Review of a minibinder against 1,4-dihydroxy-2-naphthoyl-CoA hydrolase

Target, a hydrolase of menaquinone biosynthesis from Actinomycetota: MLRTAGTLVERMGIELVEAAPERLVATMPVAGNTQPYGLLHGGASVVLAETLGSVGAALHAGPDRVAVGVDVNATHHRAVREGTVTGTAEPLHLGRTTASYQVVVTDEAGRRVCTARITSQLRDAPPR

Starting binder, 63 residues: MVRVYDVEYENGKGQTRLLTIYLKDLPDADQSAQIVLDFLKAWGMKVLSMEAYDITEEEYRNQ

In silico complex, binder last:
């Protein structure tokens, strides 16, 4: 049994809304995820993006493989002070050995806050 | 066809949330359902209900 208590996803309030290899959506509150000047921490956006890319890669991999993250790139476009941001992930490449996602983080007005690229390597799952 | 799972779950704060999972190109319904159950278990979700149904690929694309 896996626990979510104490996980980064739980601590940051990240919640999945939609999941498919072809599209993932999650939300994250700004409150509790701010940098010292009260704006959404850029690293929080990266965690949201990494989470979505990892879920997408895991769903693409199926039961016989696991996804291991190997690269994250992010560009921060707009500051956010309050409310909820939404991450939307769509695939750049879904292969046998590699999965790559673009994740766009938007504010409540739909304005682009962060653009990220998440790349995972797919490997055979260990024996149960 | 695309298999859809509409999941109602309780988050760590006791709030009811909705998650929709889409899977396609799977060999059968039992394998598809097991992938979803394993995913939900891995995320530690307290599942309140889950409904499954199929939609066409055109309906999926038009969302």
């Amino acid at each position: 049994m896996l626990r979510t208590a104490g996980t980064l996803v739980e601590r940051m309030g990240i919640e999945l809304v939609e999941a498919a290899p072809e599209r993932l959506v999650a939300t994250m509150p700004v409150a509790g995820n701010t940098q010292p000047y009260g704006l959404l921490h850029g690293g929080a956006s990266v965690v949201l993006a990494e989470t979505l890319g990892s879920v997408g890669a895991a769903l693409h991999a199926g039961p016989d493989r696991v996804a291991v993250g190997v690269d994250v790139n992010a560009t921060h476009h707009r500051a956010v002070r309050e409310g909820t941001v939404t991450g939307t992930a769509e695939p750049l490449h879904l292969g046998r050995t590699t999965a790559s996602y673009q994740v766009v983080v938007t504010d409540e007005a739909g304005r682009r806050v962060c653009t990220a690229r998440i790349t995972s390597q797919l490997r055979d799952a260990p024996p149960r | 066809m695309v298999r859809v799972y509409d999941v109602e779950y309780e988050n760590g704060k006791g709030q009811t949330r909705l998650l929709t999972i889409y899977l396609k190109d799977l060999p059968d319904a039992d394998q598809s359902a097991q992938i979803v159950l394993d995913f939900l278990k891995a995320w530690g979700m307290k599942v309140l209900s889950m409904e499954a149904y199929d939609i066409t690929e055109e309906e999926y694309r038009n969302q």

The site combined a strand of the target, Glu15 to Ala20, with neighboring helices and loops. All structures and outcomes here were computed, and none was measured experimentally.

In the starting design, Thr20 and Tyr22 of the binder's second strand made backbone hydrogen bonds with target Val17 and Ala19, while binder Leu19 lay across target Leu16, Val17 and Glu18. Binder Tyr9 hydrogen-bonded to the backbone of target Leu16, binder Asn11 and Arg17 engaged target Glu15, and binder Tyr60 met target Glu22. The binder's first helix placed Ile35, Phe39 and Trp43 on a largely nonpolar target surface made of Val9, Leu16, Thr51, Val55, Leu59 and Pro63. Each design was compared with its parent, the best design up to that point.

1. S32K made predicted binding stronger. Neither serine nor lysine held a lasting target contact from this position in the first helix, but nearby binder Ile35 gained packing against target Gly62. Lysine favors a helix more than serine does, so the benefit may have been indirect. This design became the parent.

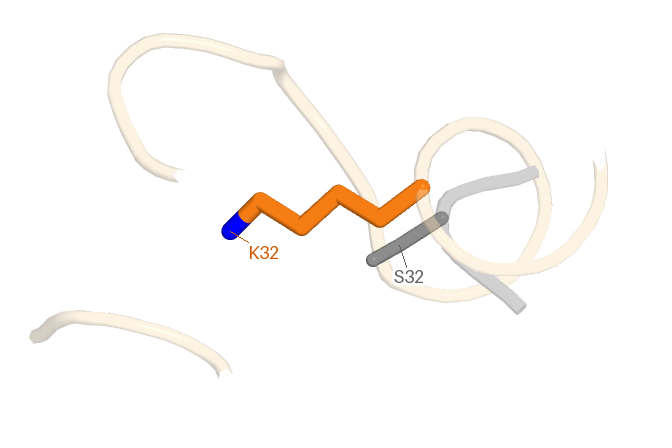
S32K, with no target residue near enough to draw; close-ups show the old side chain in gray, the new one in orange and any target residues in blue. The close-ups each come from a single predicted structure, whose polar contacts are dashed; the description keeps to bonds found in a majority of the models.

2. A42G was predicted to be harmless, though no help. Binder Ala42, late in the first helix, had no consistent contact with the target in this parent, and glycine had none either. The substitution was not kept.

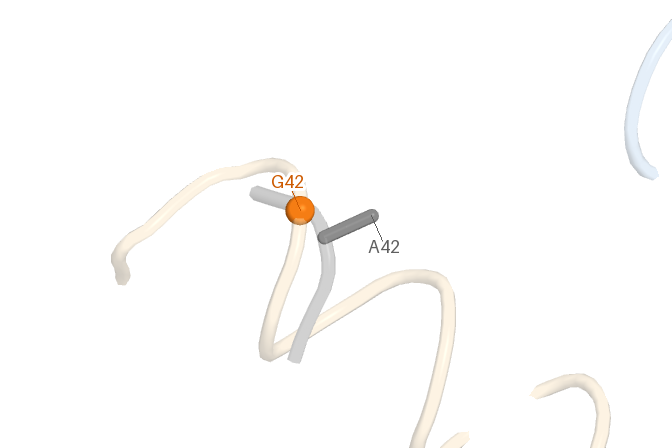
A42G, with no target residue close enough to appear.

3. G12E left predicted binding about the same. Gly12, in a binder loop, had only grazed target Glu10, whereas glutamate packed against it and brought two negative charges together. Added packing and repulsion may have cancelled. Elsewhere, binder Tyr9 regained its starting hydrogen bond to target Leu16, and binder Phe39 lost contact with target Leu59. The parent stayed.

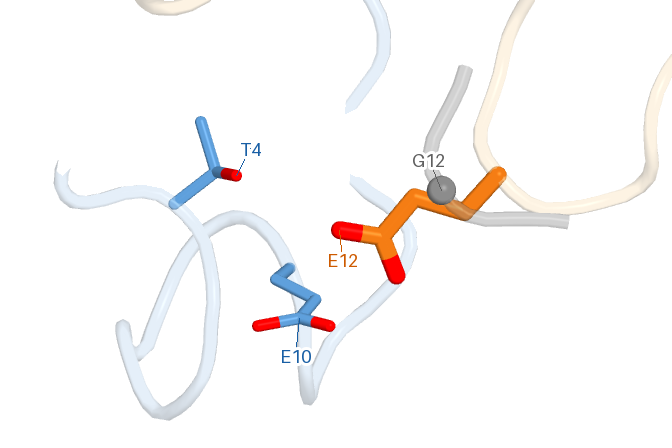
G12E beside target Thr4 and Glu10.

4. L19M gave a poorer predicted binder. In the second strand, methionine kept leucine's contacts with target Leu16 and Val17 but lost the one with Glu18. Branched leucine probably covered this stretch of the target better than the slimmer, more flexible methionine. Leucine was retained.

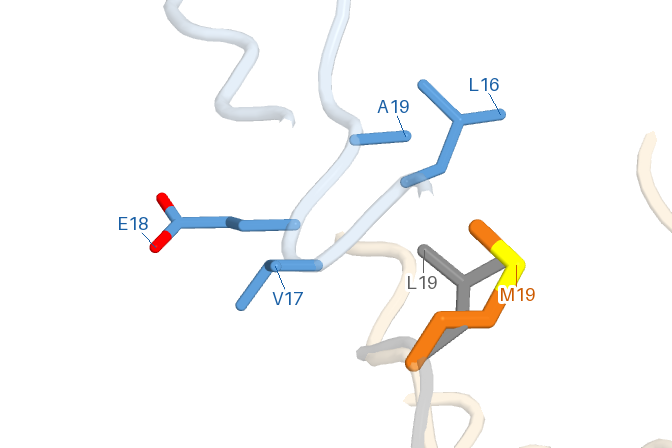
L19M against target Leu16, Val17, Glu18 and Ala19.

5. Q34M outperformed the parent in silico by a wide margin. Binder Gln34, in the first helix, had brushed target Arg128, and methionine made no persistent target contact, but the binder shifted on the site. Binder Gln31 now packed against target Pro63, and binder Lys32 and Tyr9 hydrogen-bonded to the backbones of target Leu59 and Leu16, respectively. Binder Lys24 lost its packing with target Glu22, as did binder Phe39 with target Leu16 and Leu59. Methionine may have acted by changing how the helix sat. The design, carrying S32K+Q34M, became the parent.

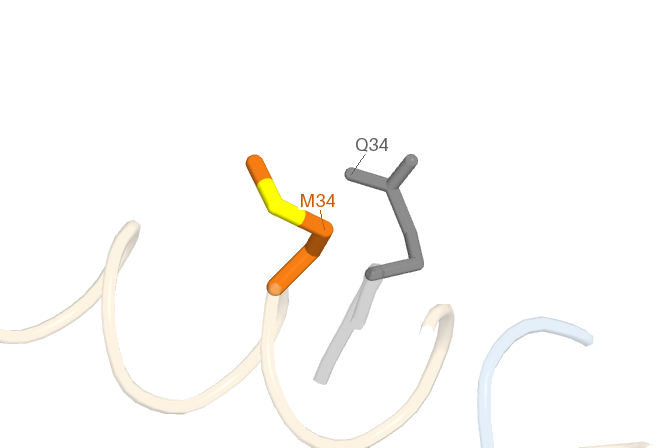
Q34M, with the old binder laid onto the new pose and no target residue within drawing range.

6. A42G, made on the new parent, left predicted binding far weaker. Alanine now lightly touched target Leu2, Thr4 and Thr7, and glycine gave up those contacts. Binder Lys32 also lost its hydrogen bond and packing with target Leu59, and binder Leu23 left target Pro21, although binder Tyr22 and Phe39 picked up target Ala20 and Leu16, respectively. The shifted pose may have depended on alanine's methyl group or helical preference in a way the earlier pose had not. Alanine stayed.

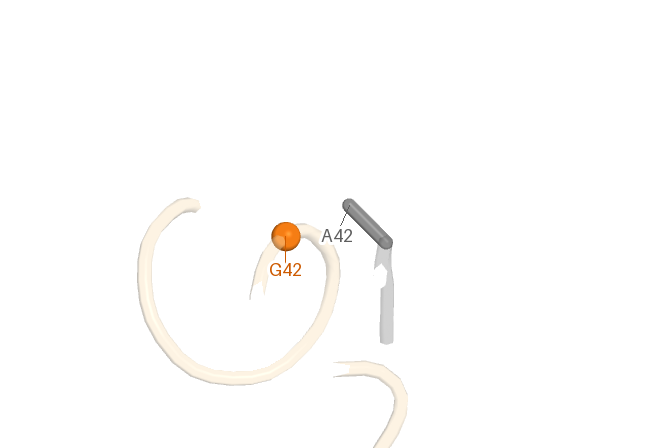
A42G, with the old binder superimposed on the new pose and no target residue near enough to show.

7. Q15H was neither superior nor inferior by the score. Binder Gln15, in the second strand, had only skimmed target Glu15, and histidine formed no stable contact. That marginal touch apparently contributed little, and the parent was unchanged.

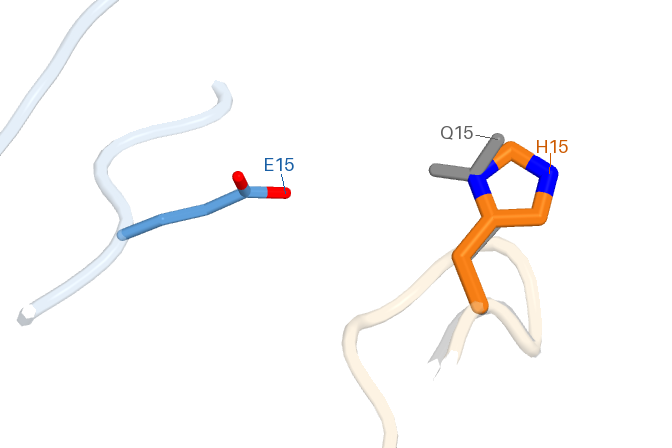
Q15H near target Glu15.

8. R61E made no appreciable difference to predicted binding. Neither side chain engaged the target from this position in the second helix, which probably explained why a charge reversal was tolerated. It was not carried forward.

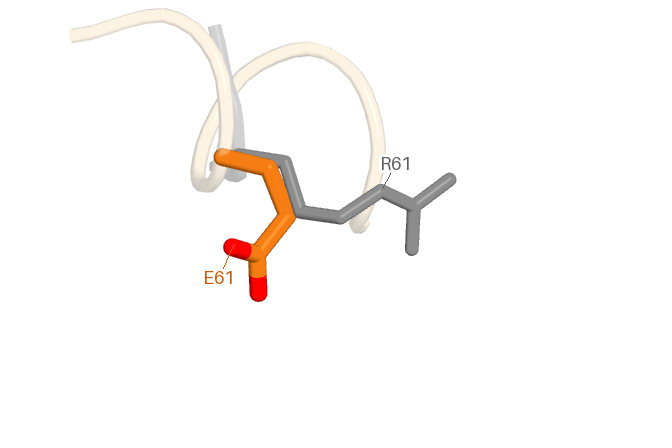
R61E, with no target residue in drawing range.

9. L40F was predicted to be very harmful. Binder Leu40, in the first helix, had made slight contact with target Leu16, while phenylalanine found no regular partner. Three binder residues lost hydrogen bonds to the target backbone: Tyr9 to Leu16, Thr20 to Val17 and Lys32 to Leu59. Binder Tyr22 and Lys24 gained packing with target Ala20 and Glu22, respectively, but binder Asp25 came close to the like charge of that glutamate. The bulky ring plausibly fitted poorly and displaced both helix and strand. The design was dropped.

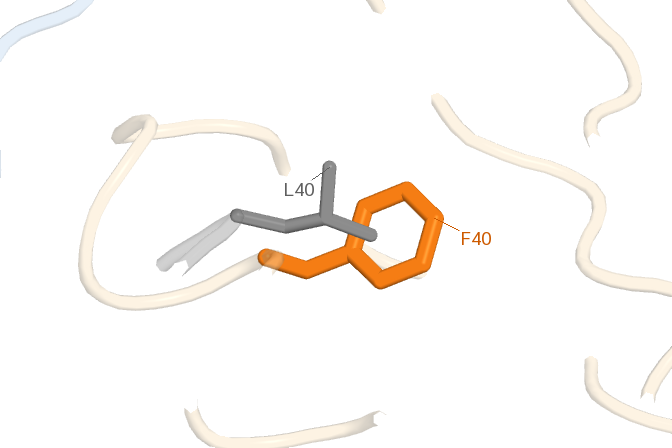
L40F, with the old binder overlaid on the new pose and no target residue close enough to draw.

10. Y22H performed on a par with the parent in silico. Histidine lost tyrosine's packing against target Glu18 but preserved the backbone hydrogen bond with target Ala19. This suggested that the main chain mattered more than the particular ring at this strand position. The parent kept tyrosine.

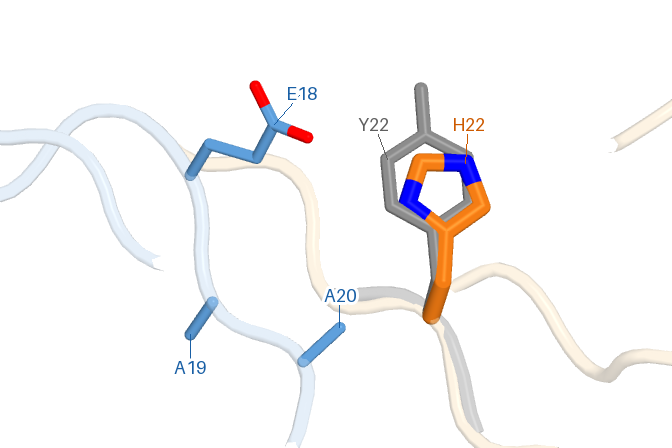
Y22H alongside target Glu18, Ala19 and Ala20.

11. A42V produced a comparable predicted binder. Valine packed against target Leu2, where alanine had only brushed target Leu2, Thr4 and Thr7. Set beside the glycine results, this suggested that the current pose needed a side chain here but gained nothing from a somewhat larger one. Valine was not adopted.

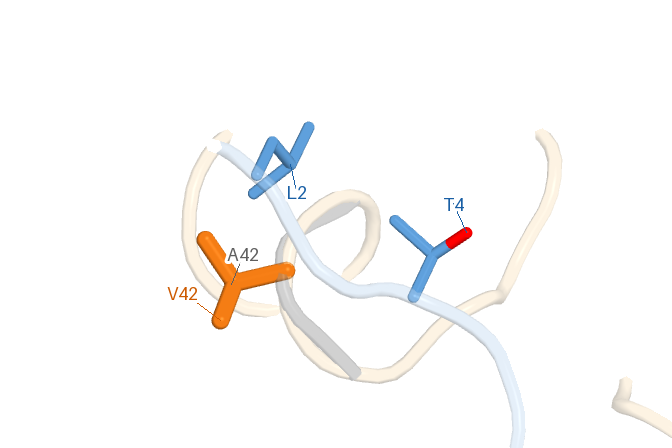
A42V next to target Leu2 and Thr4.

12. Q31R was predicted to be neutral. From the first helix, arginine maintained glutamine's packing against target Pro63 and added a salt bridge with target Asp64. Surface ion pairs often barely repay the cost of shedding water and ordering a long side chain, which may have applied here. The parent stood.

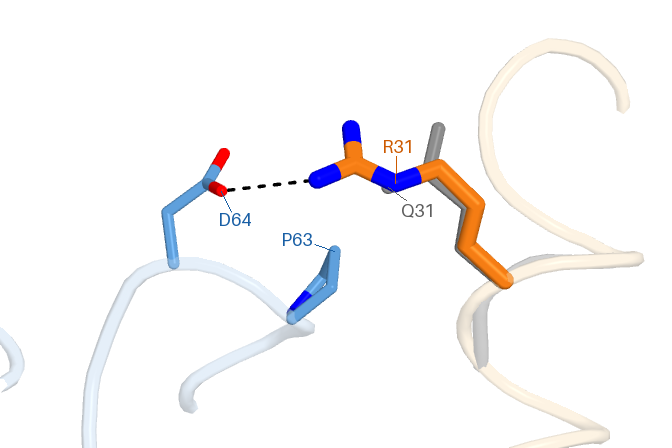
Q31R with target Pro63 and Asp64.

13. K41L left predicted binding essentially unchanged. Lysine and leucine alike only just reached target Thr4 from the first helix, so the nonpolar replacement apparently found little to bury itself against. Lysine remained.

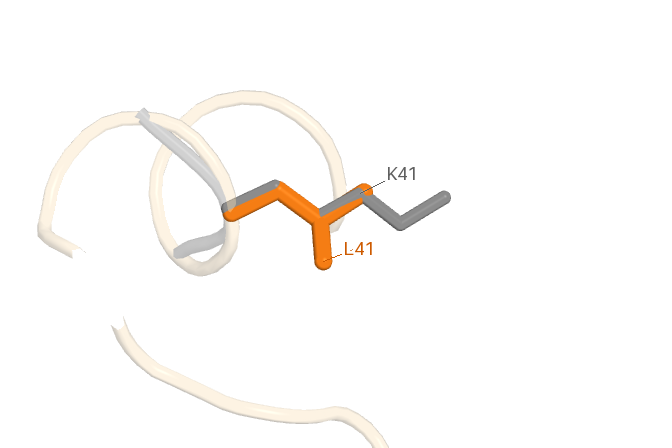
K41L, with no target residue near enough to include.

14. T20V was level with the parent by the score. Both residues made the backbone hydrogen bonds with target Val17 and Ala19. Valine shares threonine's branched shape and preference for strands, so the hydroxyl seemed dispensable. The substitution was not taken up.

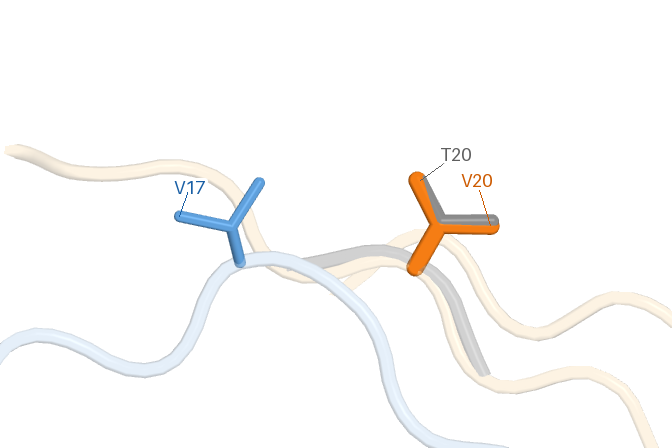
T20V beside target Val17.

15. K32W was no better or poorer as a predicted binder. Tryptophan kept lysine's packing with target Leu59 and the hydrogen bond to its backbone, and extended onto target Gly62 and Pro63. However, binder Ile21 and Leu23 lost their packing with target Ala19 and Pro21, respectively. Gains at the helix may have been offset along the strand, and the parent kept lysine.

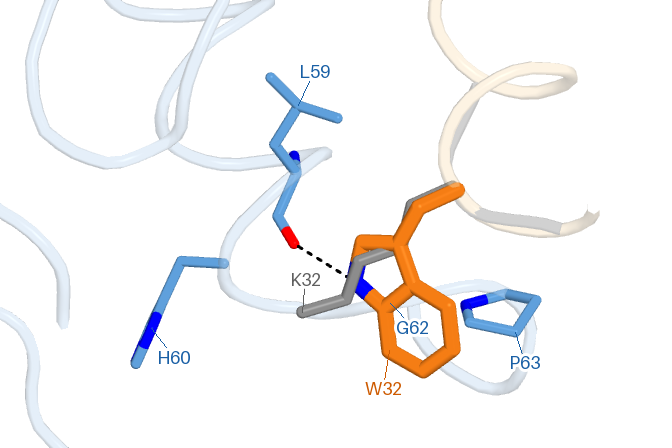
K32W among target Leu59, His60, Gly62 and Pro63.

16. L18V roughly matched the parent in silico. In the second strand, both residues made only glancing contact with target Leu16 and Val17, so the shorter side chain probably had little to lose. The parent was retained.

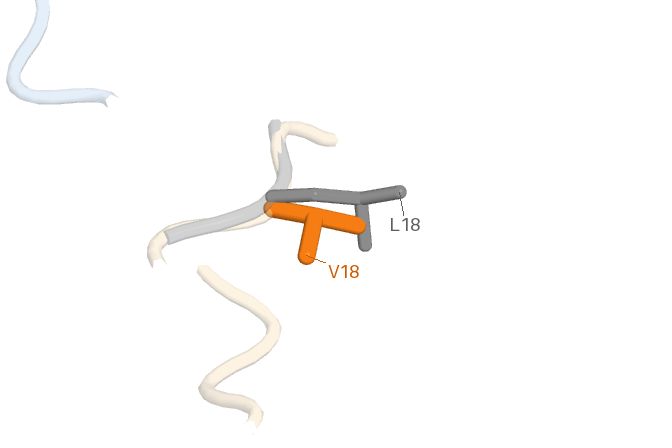
L18V, with no target residue close enough to be shown.

The best design overall was design 5, S32K+Q34M. It was a far better predicted binder than the start, and its interface was modelled with confidence.

Final sequence: MVRVYDVEYENGKGQTRLLTIYLKDLPDADQKAMIVLDFLKAWGMKVLSMEAYDITEEEYRNQ

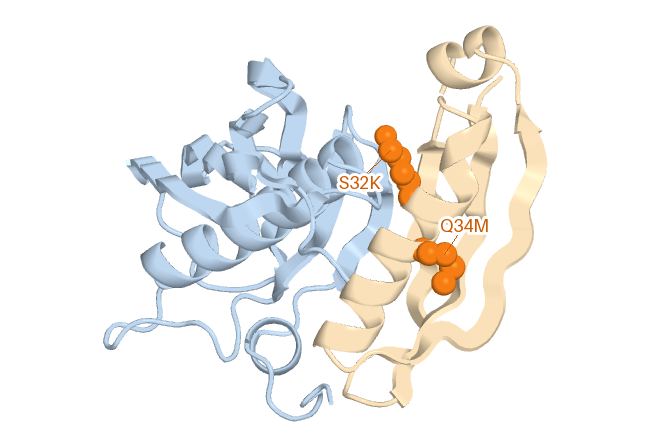
The final complex, with the target in pale blue, the binder in pale orange and the side chains changed by S32K+Q34M as orange spheres.

The predictions favored a binder that paired one strand with the target's strand and laid a helix on the adjoining nonpolar surface. Binder positions 20 and 22 supplied the backbone bonds to target Val17 and Ala19, accepting threonine or valine at the first and tyrosine or histidine at the second. Position 19 did better with leucine than methionine. Binder Tyr9, Asn11, Arg17 and Tyr60 supplied polar contacts, while Ile21, Leu23, Ile35, Val36, Phe39 and Trp43 supplied hydrophobic packing, although none of these was varied.

In the binder's first helix, the predictions favored methionine at 34, despite its lack of a lasting target contact, and lysine or tryptophan at 32, against target Leu59. In the final pose they also favored leucine at 40 and alanine or valine at 42. The substitutions to avoid were L19M, L40F and, once Met34 was present, A42G. Extra contacts from binder positions 12, 31, 32 and 42 did not by themselves strengthen predicted binding, whereas both large predicted losses came with broken hydrogen bonds to the target's backbone.